Student: The target is a DNA-binding MarR family transcriptional regulator, with this sequence: MAANPPTKAELVERLATSFGLYYGDFTLAAATAGLTPSQAKALSVLRGSPAPMRALATTLACDASNITGIVDRLEKRDLVRREPSATDRRVKNVVLTEYGERTIDTIRARMHTTLNGLDSLDDSERTALFGLLGRVFPEGPDGGTAGGAGRGTGGPEITR

The starting minibinder is: SSAAELRIMIMYALSDLRAGLVYYKNVEDPDEKAEAKEKLKKALDEKDGKYGPYSEELKKTVAEQRKAIQ

Predicted complex (target, then binder):
Amino acid sequence: MAANPPTKAELVERLATSFGLYYGDFTLAAATAGLTPSQAKALSVLRGSPAPMRALATTLACDASNITGIVDRLEKRDLVRREPSATDRRVKNVVLTEYGERTIDTIRARMHTTLNGLDSLDDSERTALFGLLGRVFPEGPDGGTAGGAGRGTGGPEITR
Amino acid sequence: SSAAELRIMIMYALSDLRAGLVYYKNVEDPDEKAEAKEKLKKALDEKDGKYGPYSEELKKTVAEQRKAIQ
């Protein structure tokens, strides 16, 4: 457009729409795999490394989920296992199984709207977008590892 | 709220209903499937007629999904 630059209100609306499209993309892909958004989010978190139950609970807490129930259902489907701590009955690590890894990889690959949209950006545009989102939302994880569209996170949602 | 904000809320509602139906159809555990059906019924009732004249697509979706889960 040759007219005025977008207003703050227009940018807020664009951001809300963009997060909605991302959210829909992630939740539909999860649903196709027979998973709730919270279940898929747990797999996404575990994709990077095993996590204690309380770390998962902390990471997912803004989604108001019951972590024990989530993990039980994932374990029933053989998507995760509780890592047997030798004698420590109070610390249980949750680990993706091979099937769990394939499942979250499939979910992420099915986010076609998000992936197709990102494919339209060249390297310079991706770098700019990543940097601008980090400036607008500096409170995220360390900006180099988890910012931006879909790649490093399991579907941030509108929360408090 | 502005008309744009209302359309965004309708977009979220449609996304949630679509994912809910797909989840219901794909979940294999009978208890989870029954849970999903009841949650979807509640969501359909809650969204029926919501947003008034701004929501023809939502109205259509609610009618279609009620039929699909009967």

Tutor: Every structure and binding outcome here comes from prediction, with none measured.

Student: The first design is S15A. In the binder's first helix, Ser15 only grazes target Gly24. What happens?

Tutor: Computed binding goes up, and this becomes the parent sequence. Ala15 rests against target Tyr23. A methyl group probably suits that aromatic neighbor better than a hydroxyl does, and alanine also favors a helix.

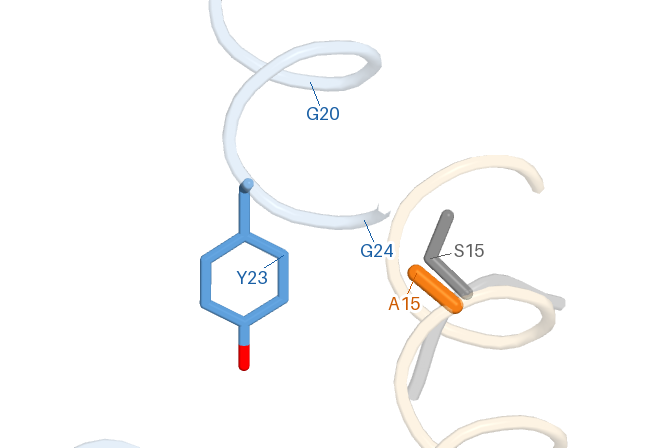
S15A beside target Gly20, Tyr23 and Gly24, with the old side chain gray, the new one orange and target residues blue. The close-ups each come from a single predicted structure, whose polar contacts are dashed; the text counts only contacts that most of the models share.

Student: What about V27W/E32R? The binder's loop residue Val27 has no lasting contact, while Glu32, in its second helix, lies against target Arg73.

Tutor: The predicted effect is strongly negative, and no reliable bound arrangement emerges. Arg32 might repel target Arg73, or the tryptophan might crowd the loop. The parent sequence stays.

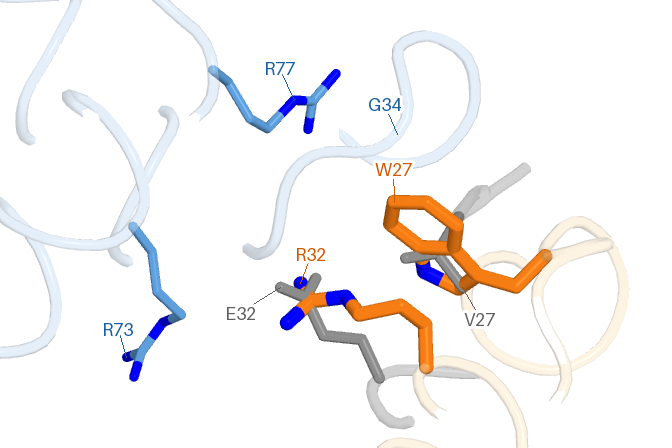
V27W/E32R near target Gly34, Arg73 and Arg77.

Student: E32Q/E35Q neutralizes binder Glu32 and Glu35, which respectively touch target Arg73 and form a salt bridge with it. How does that fare?

Tutor: Computed binding falls sharply. Gln32 hardly reaches the arginine, Gln35 makes a hydrogen bond in place of the salt bridge, and binder Asp29 loses its bridge to target Lys76. Since the side chains keep roughly their shape, this basic patch seems to need negative charge.

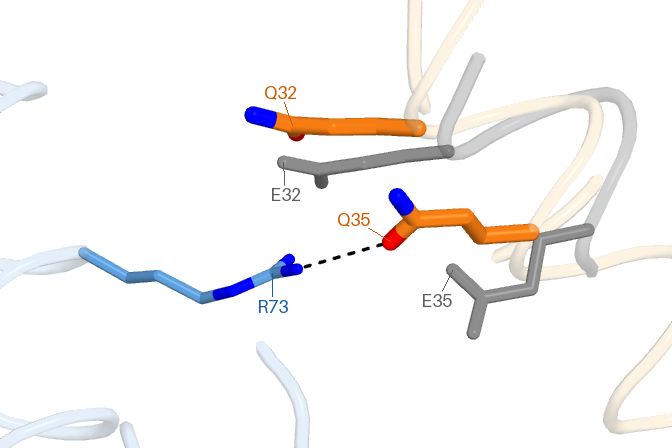
E32Q/E35Q beside target Arg73.

Student: And M11A/A19S? Along the binder's first helix, Met11 covers target Thr17, Gly20 and Leu21, and Ala19 meets target Thr27.

Tutor: The pair is expected to reduce affinity. Ser19 still meets target Thr27, but Ala11 is too short to hold any contact. Lost methionine packing is the likelier cause, though the mutations aren't separated.

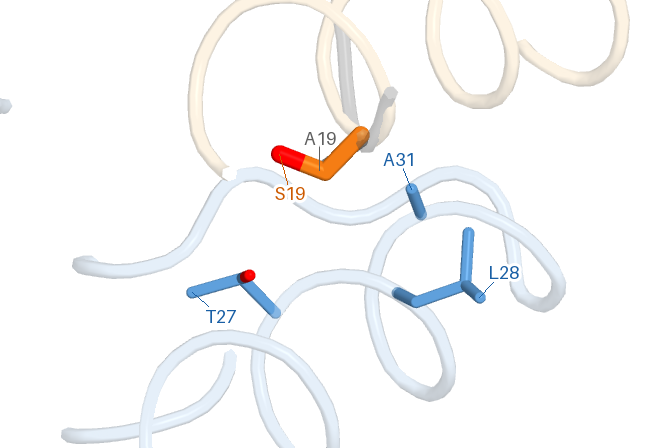
A19S near target Thr27, Leu28 and Ala31.

Student: Next is Y12F/V22E/K50A. Binder Tyr12 lies on target Gly20 and Tyr23, binder Val22 on target Leu28, Ala31 and Thr32, and binder Lys50 has no steady partner.

Tutor: Computed binding goes down a long way. Phe12 keeps its neighbors and adds target Phe19, Glu22 sits where the valine did, and Ala50 stays uninvolved. Binder Met11 slips off target Leu21. Placing a charge on a largely nonpolar patch may be costly, although the lost tyrosine hydroxyl could also matter.

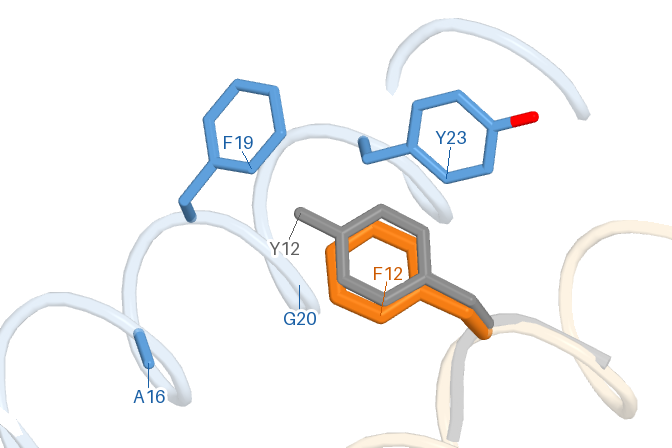
Y12F among target Ala16, Phe19, Gly20 and Tyr23.

Student: Y12L/R18L/N26M changes binder Tyr12 again, along with Arg18, which brushes target Leu28, and Asn26, which rests on target Thr32. What is predicted?

Tutor: A large loss of affinity, with no dependable placement of the binder. Leucine may be a poor substitute for a flat ring over target Gly20, but no single mutation can be blamed.

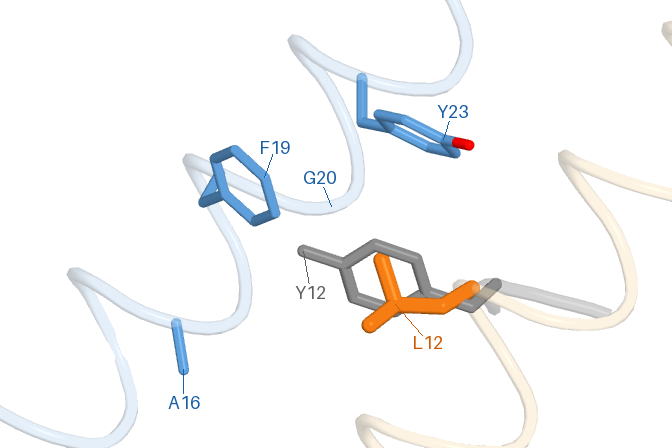
Y12L near target Ala16, Phe19, Gly20 and Tyr23.

Student: How about A15I/D16T/V27I? Binder Ala15 and Asp16 both touch target Tyr23, the aspartate with a hydrogen bond, while binder Val27 is free.

Tutor: The predicted effect is negative. Ile15 touches target Tyr23 and Gly24, Ile27 skims target Gly34 and Arg77, and binder Glu32 gains a salt bridge to target Arg73. Thr16, however, loses its hold on the tyrosine. That missing hydrogen bond may outweigh the gains, and beta-branched residues are also less at home in a helix.

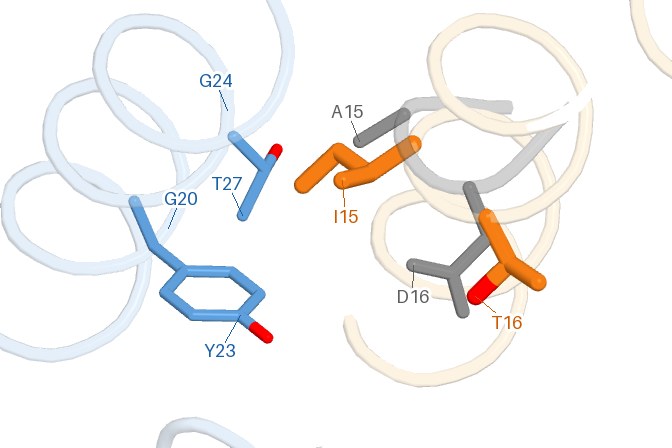
A15I/D16T beside target Gly20, Tyr23, Gly24 and Thr27.

Student: M11T/N26S shortens binder Met11, which spans target Thr17, Gly20 and Leu21, and binder Asn26, next to target Thr32. What follows?

Tutor: Computed binding drops steeply. Thr11 reaches only target Gly20, Ser26 hydrogen-bonds to the backbone of target Ala31, and binder Asp29 lets go of target Lys76. As with alanine, a short residue at position 11 appears to leave useful surface uncovered.

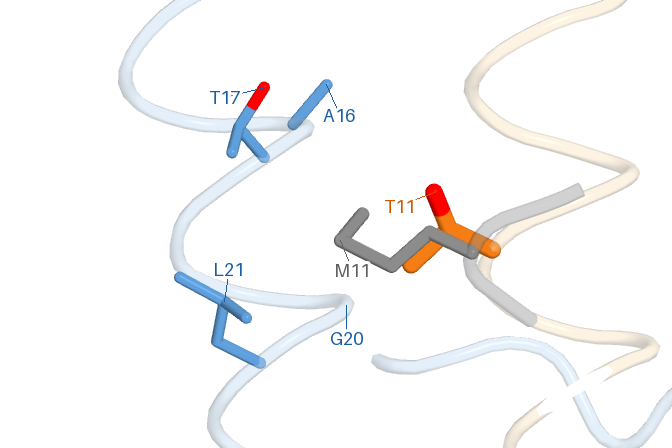
M11T near target Ala16, Thr17, Gly20 and Leu21.

Student: Then A4Y/E32M. Ala4, near the binder's N-terminus, touches target Glu13, and binder Glu32 touches target Arg73.

Tutor: This design is expected to reduce affinity greatly. Tyr4 adds contact with target Ala16, but Met32 finds no stable partner. Binder Asn26 also leaves target Thr32, and binder Asp29 leaves target Lys76. Removing the acid plausibly loosens that whole end of the interface.

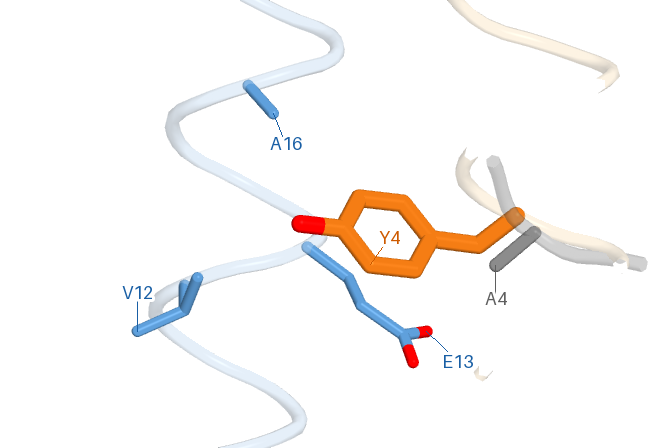
A4Y beside target Val12, Glu13 and Ala16.

Student: What does A4G/E32K do at those same binder positions, facing target Glu13 and Arg73?

Tutor: The predicted effect is heavily negative. Neither new residue holds a contact, and binder Tyr23, Asn26 and Asp29 lose target Ala31, Thr32 and Lys76, respectively. Lysine probably repels the basic patch, while glycine may fray the helix.

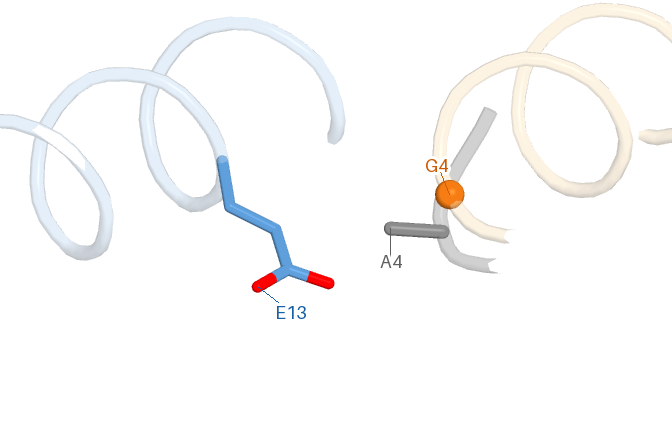
A4G beside target Glu13.

Student: N26H is a single mutation, where binder Asn26 rests on target Thr32. How does it compare with the parent sequence?

Tutor: Computed binding goes down. His26 still touches the threonine, but binder Met11 loses target Leu21 and binder Glu32 loses target Arg73. Perhaps the larger ring shifts how the binder sits.

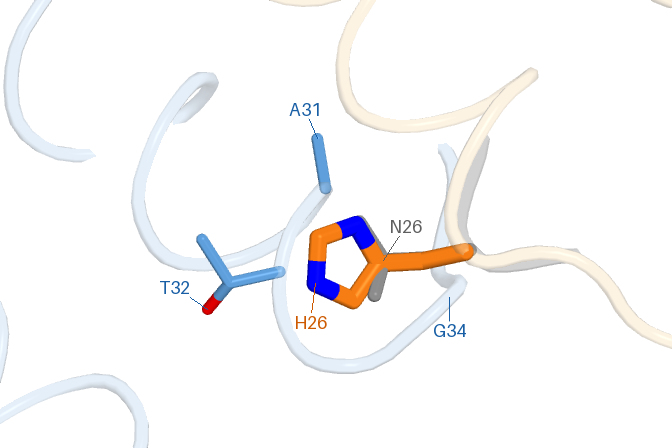
N26H near target Ala31, Thr32 and Gly34.

Student: What about A19S/D48E? Binder Ala19 meets target Thr27, and Asp48, in the binder's second helix, has no regular contact.

Tutor: Together they are expected to enhance affinity, so both join the parent sequence. Ser19 keeps the same neighbor and Glu48 stays off the target, leaving the gain unexplained by contacts. Serine may suit the threonine's hydroxyl, or glutamate may steady the helix. It also suggests that M11A drove the earlier M11A/A19S loss.

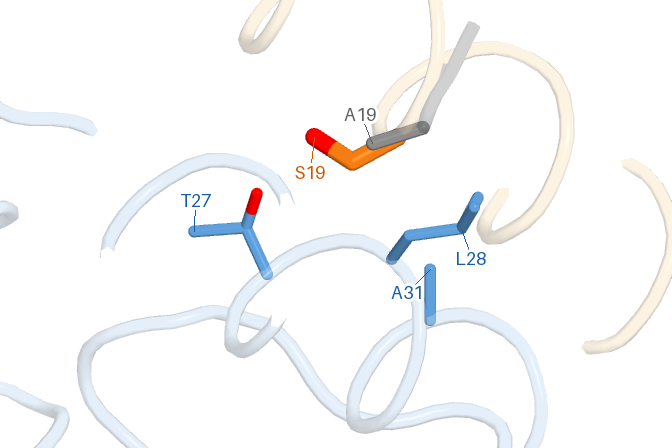
A19S beside target Thr27, Leu28 and Ala31.

Student: Now V22L/E35N. Binder Val22 nestles against target Leu28, Ala31 and Thr32, and binder Glu35 pairs with target Arg73.

Tutor: Computed binding is far lower. Leu22 misses target Thr32, and Asn35 scarcely reaches the arginine. Binder Tyr23, Asn26 and Glu32 lose their packing against target Ala31, Thr32 and Arg73. Binder Asn26 does gain a hydrogen bond to the target Ala31 backbone, and binder Tyr12 touches target Gly155. The broken salt bridge and a poorer fit at position 22 could both contribute.

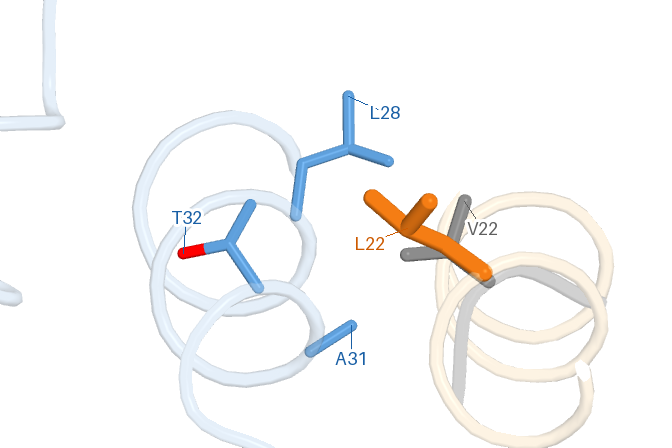
V22L against target Leu28, Ala31 and Thr32.

Student: And I8H/S19N/Y23S? Binder Ile8 covers target Ala16 and Thr17, binder Ser19 meets target Thr27, and the binder's own Tyr23 lies across target Ala31, Gly34, Leu35 and Thr36.

Tutor: The predicted effect is severely negative, and the binder's position becomes uncertain. Serine cannot span that target loop as a ring does, which is a plausible cause, but the other mutations may share responsibility.

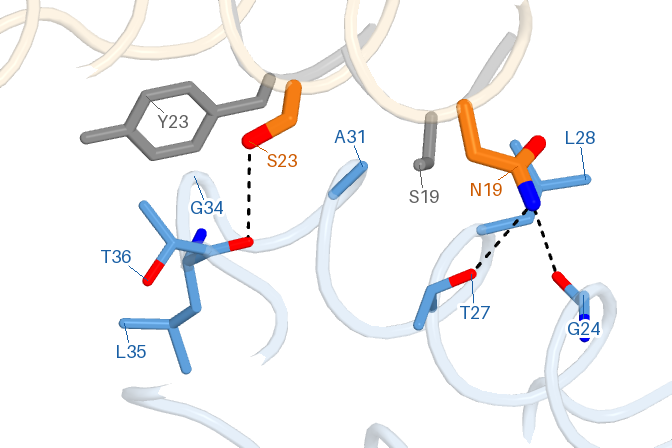
S19N/Y23S near target Thr27, Ala31, Gly34, Leu35 and Thr36.

Student: Y12F/D16A/Y23E alters binder Tyr12 and Asp16, which both contact target Tyr23, plus binder Tyr23 on that target loop. What happens?

Tutor: Computed binding plunges, with no trustworthy model of the complex. Alanine cannot make the aspartate's hydrogen bond, and glutamate replaces a broad ring with a charge. Either could undermine the fit, and Y12F remains untested alone.

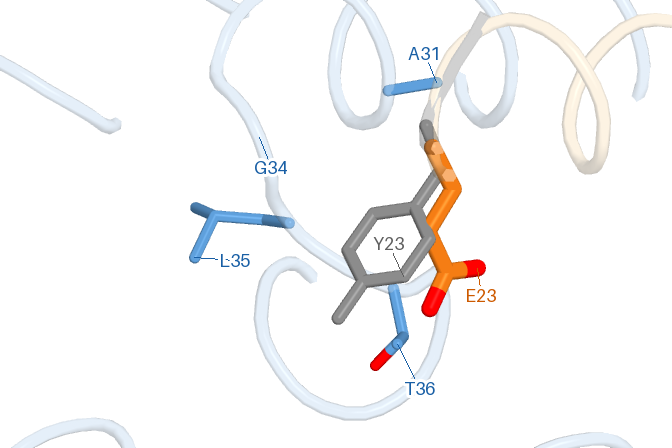
Y23E laid onto the parent sequence's pose, beside target Ala31, Gly34, Leu35 and Thr36.

Student: S19A/K39E restores alanine where binder Ser19 meets target Thr27, and reverses the charge of binder Lys39, which has no steady contact.

Tutor: It is expected to reduce affinity. Ala19 still touches the threonine and Glu39 stays unengaged, but binder Ala4, Ile8 and Asn26 lose target Glu13, Thr17 and Thr32, respectively. That fits a preference for serine at 19, though K39E prevents a clean comparison.

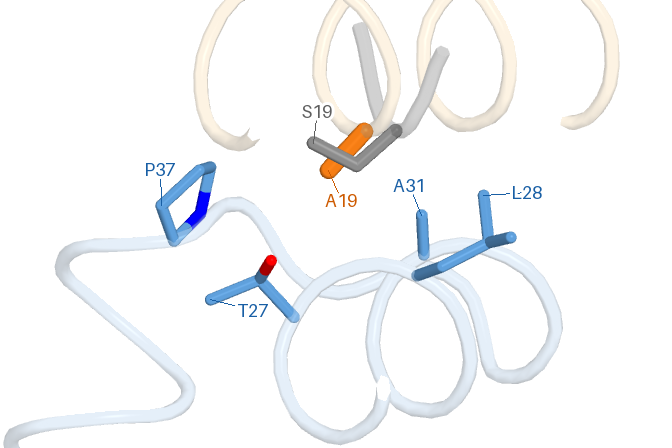
S19A near target Thr27, Leu28, Ala31 and Pro37.

Student: What does E32D do alone, given that binder Glu32 leans on target Arg73?

Tutor: Computed binding is essentially unchanged, so the parent sequence keeps glutamate. Asp32 forms a salt bridge with the arginine while binder Glu35 loses its own. One pairing seems to replace another, suggesting that charge matters more than length here.

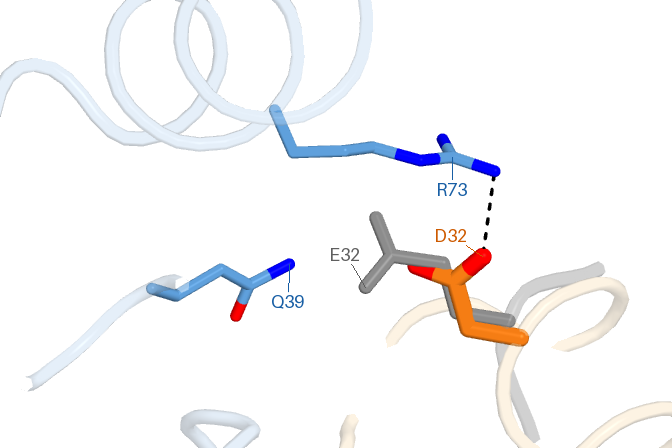
E32D beside target Gln39 and Arg73.

Student: Next comes M9E/D31E/A36G. Met9 is in the binder's first helix, Asp31 and Ala36 are in its second, and none holds a target contact.

Tutor: The predicted effect is positive, and all three enter the parent sequence. Glu31 just reaches target Arg73, Glu9 and Gly36 remain clear, and binder Glu32 gains a hydrogen bond to target Gln39. A longer acid near the basic patch, or a small adjustment of the helix, may help, but credit can't be divided.

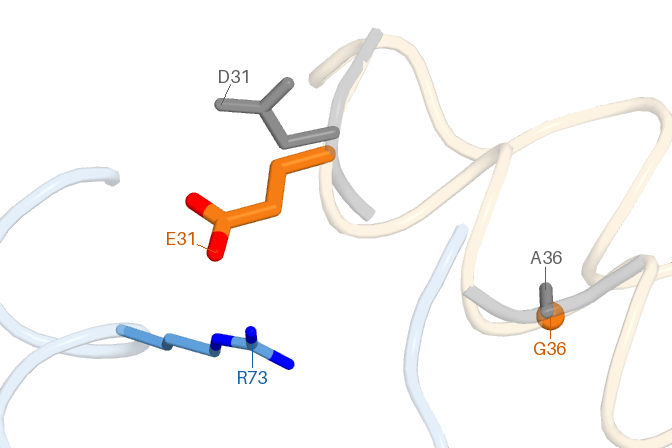
D31E/A36G near target Arg73.

Student: How about A15F/E31D/E35D? Binder Ala15 touches target Tyr23, while binder Glu31 grazes target Arg73 and binder Glu35 forms a salt bridge with it.

Tutor: Computed binding goes down. Phe15 spreads over target Gly20, Leu21, Tyr23 and Gly24, and Asp35 keeps the bridge, but Asp31 falls short. Binder Ile8 loses target Thr17, and binder Glu32 loses its hydrogen bond to target Gln39. The ring may wedge the helices apart, or the shorter acids may fit less well.

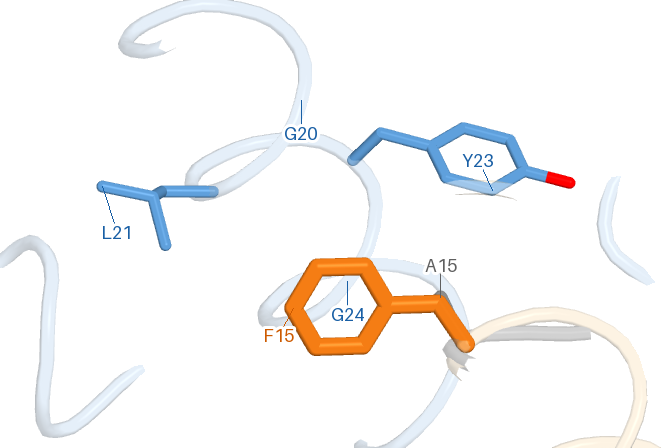
A15F against target Gly20, Leu21, Tyr23 and Gly24.

Student: Which design is best overall?

Tutor: The one carrying M9E/S15A/A19S/D31E/A36G/D48E. Its interface is confidently modelled, and its predicted binding is far better than at the start. Its sequence is: SSAAELRIEIMYALADLRSGLVYYKNVEDPEEKAEGKEKLKKALDEKEGKYGPYSEELKKTVAEQRKAIQ

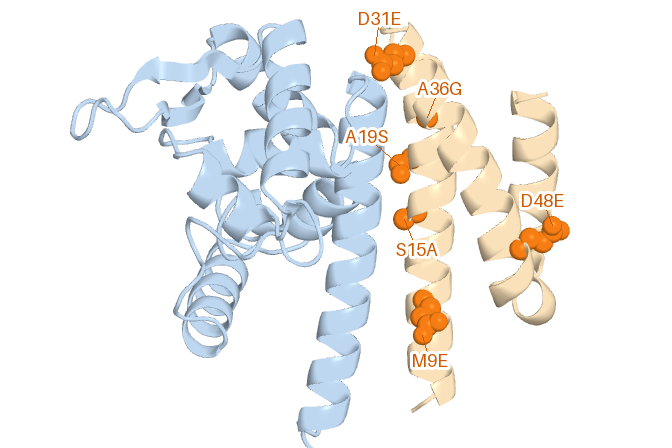
The final complex, with the target pale blue, the binder pale orange and side chains that differ from the start as orange spheres.

Student: So what does this target want from a binder?

Tutor: The predictions favor a helix that fits closely along the target from Glu13 to Thr36. On the binder, that means nonpolar Ile8 and long Met11, an aromatic ring at 12 over target Gly20, and small Ala15. Binder Asp16 supplies a hydrogen bond to target Tyr23. Farther along come small Ser19, compact Val22, Tyr23 across the target loop, and Asn26 beside target Thr32.

They also favor acids at binder positions 29, 32 and 35, facing target Lys76 and Arg73, with either glutamate or aspartate at 32. They disfavor neutralizing or reversing those charges at 32 and 35, shortening Met11, adding bulk at 15 or 26, putting charge at 22, and removing the ring at 12 or 23. Most of these preferences are inferred from combined mutations, with only S15A, N26H and E32D assessed alone.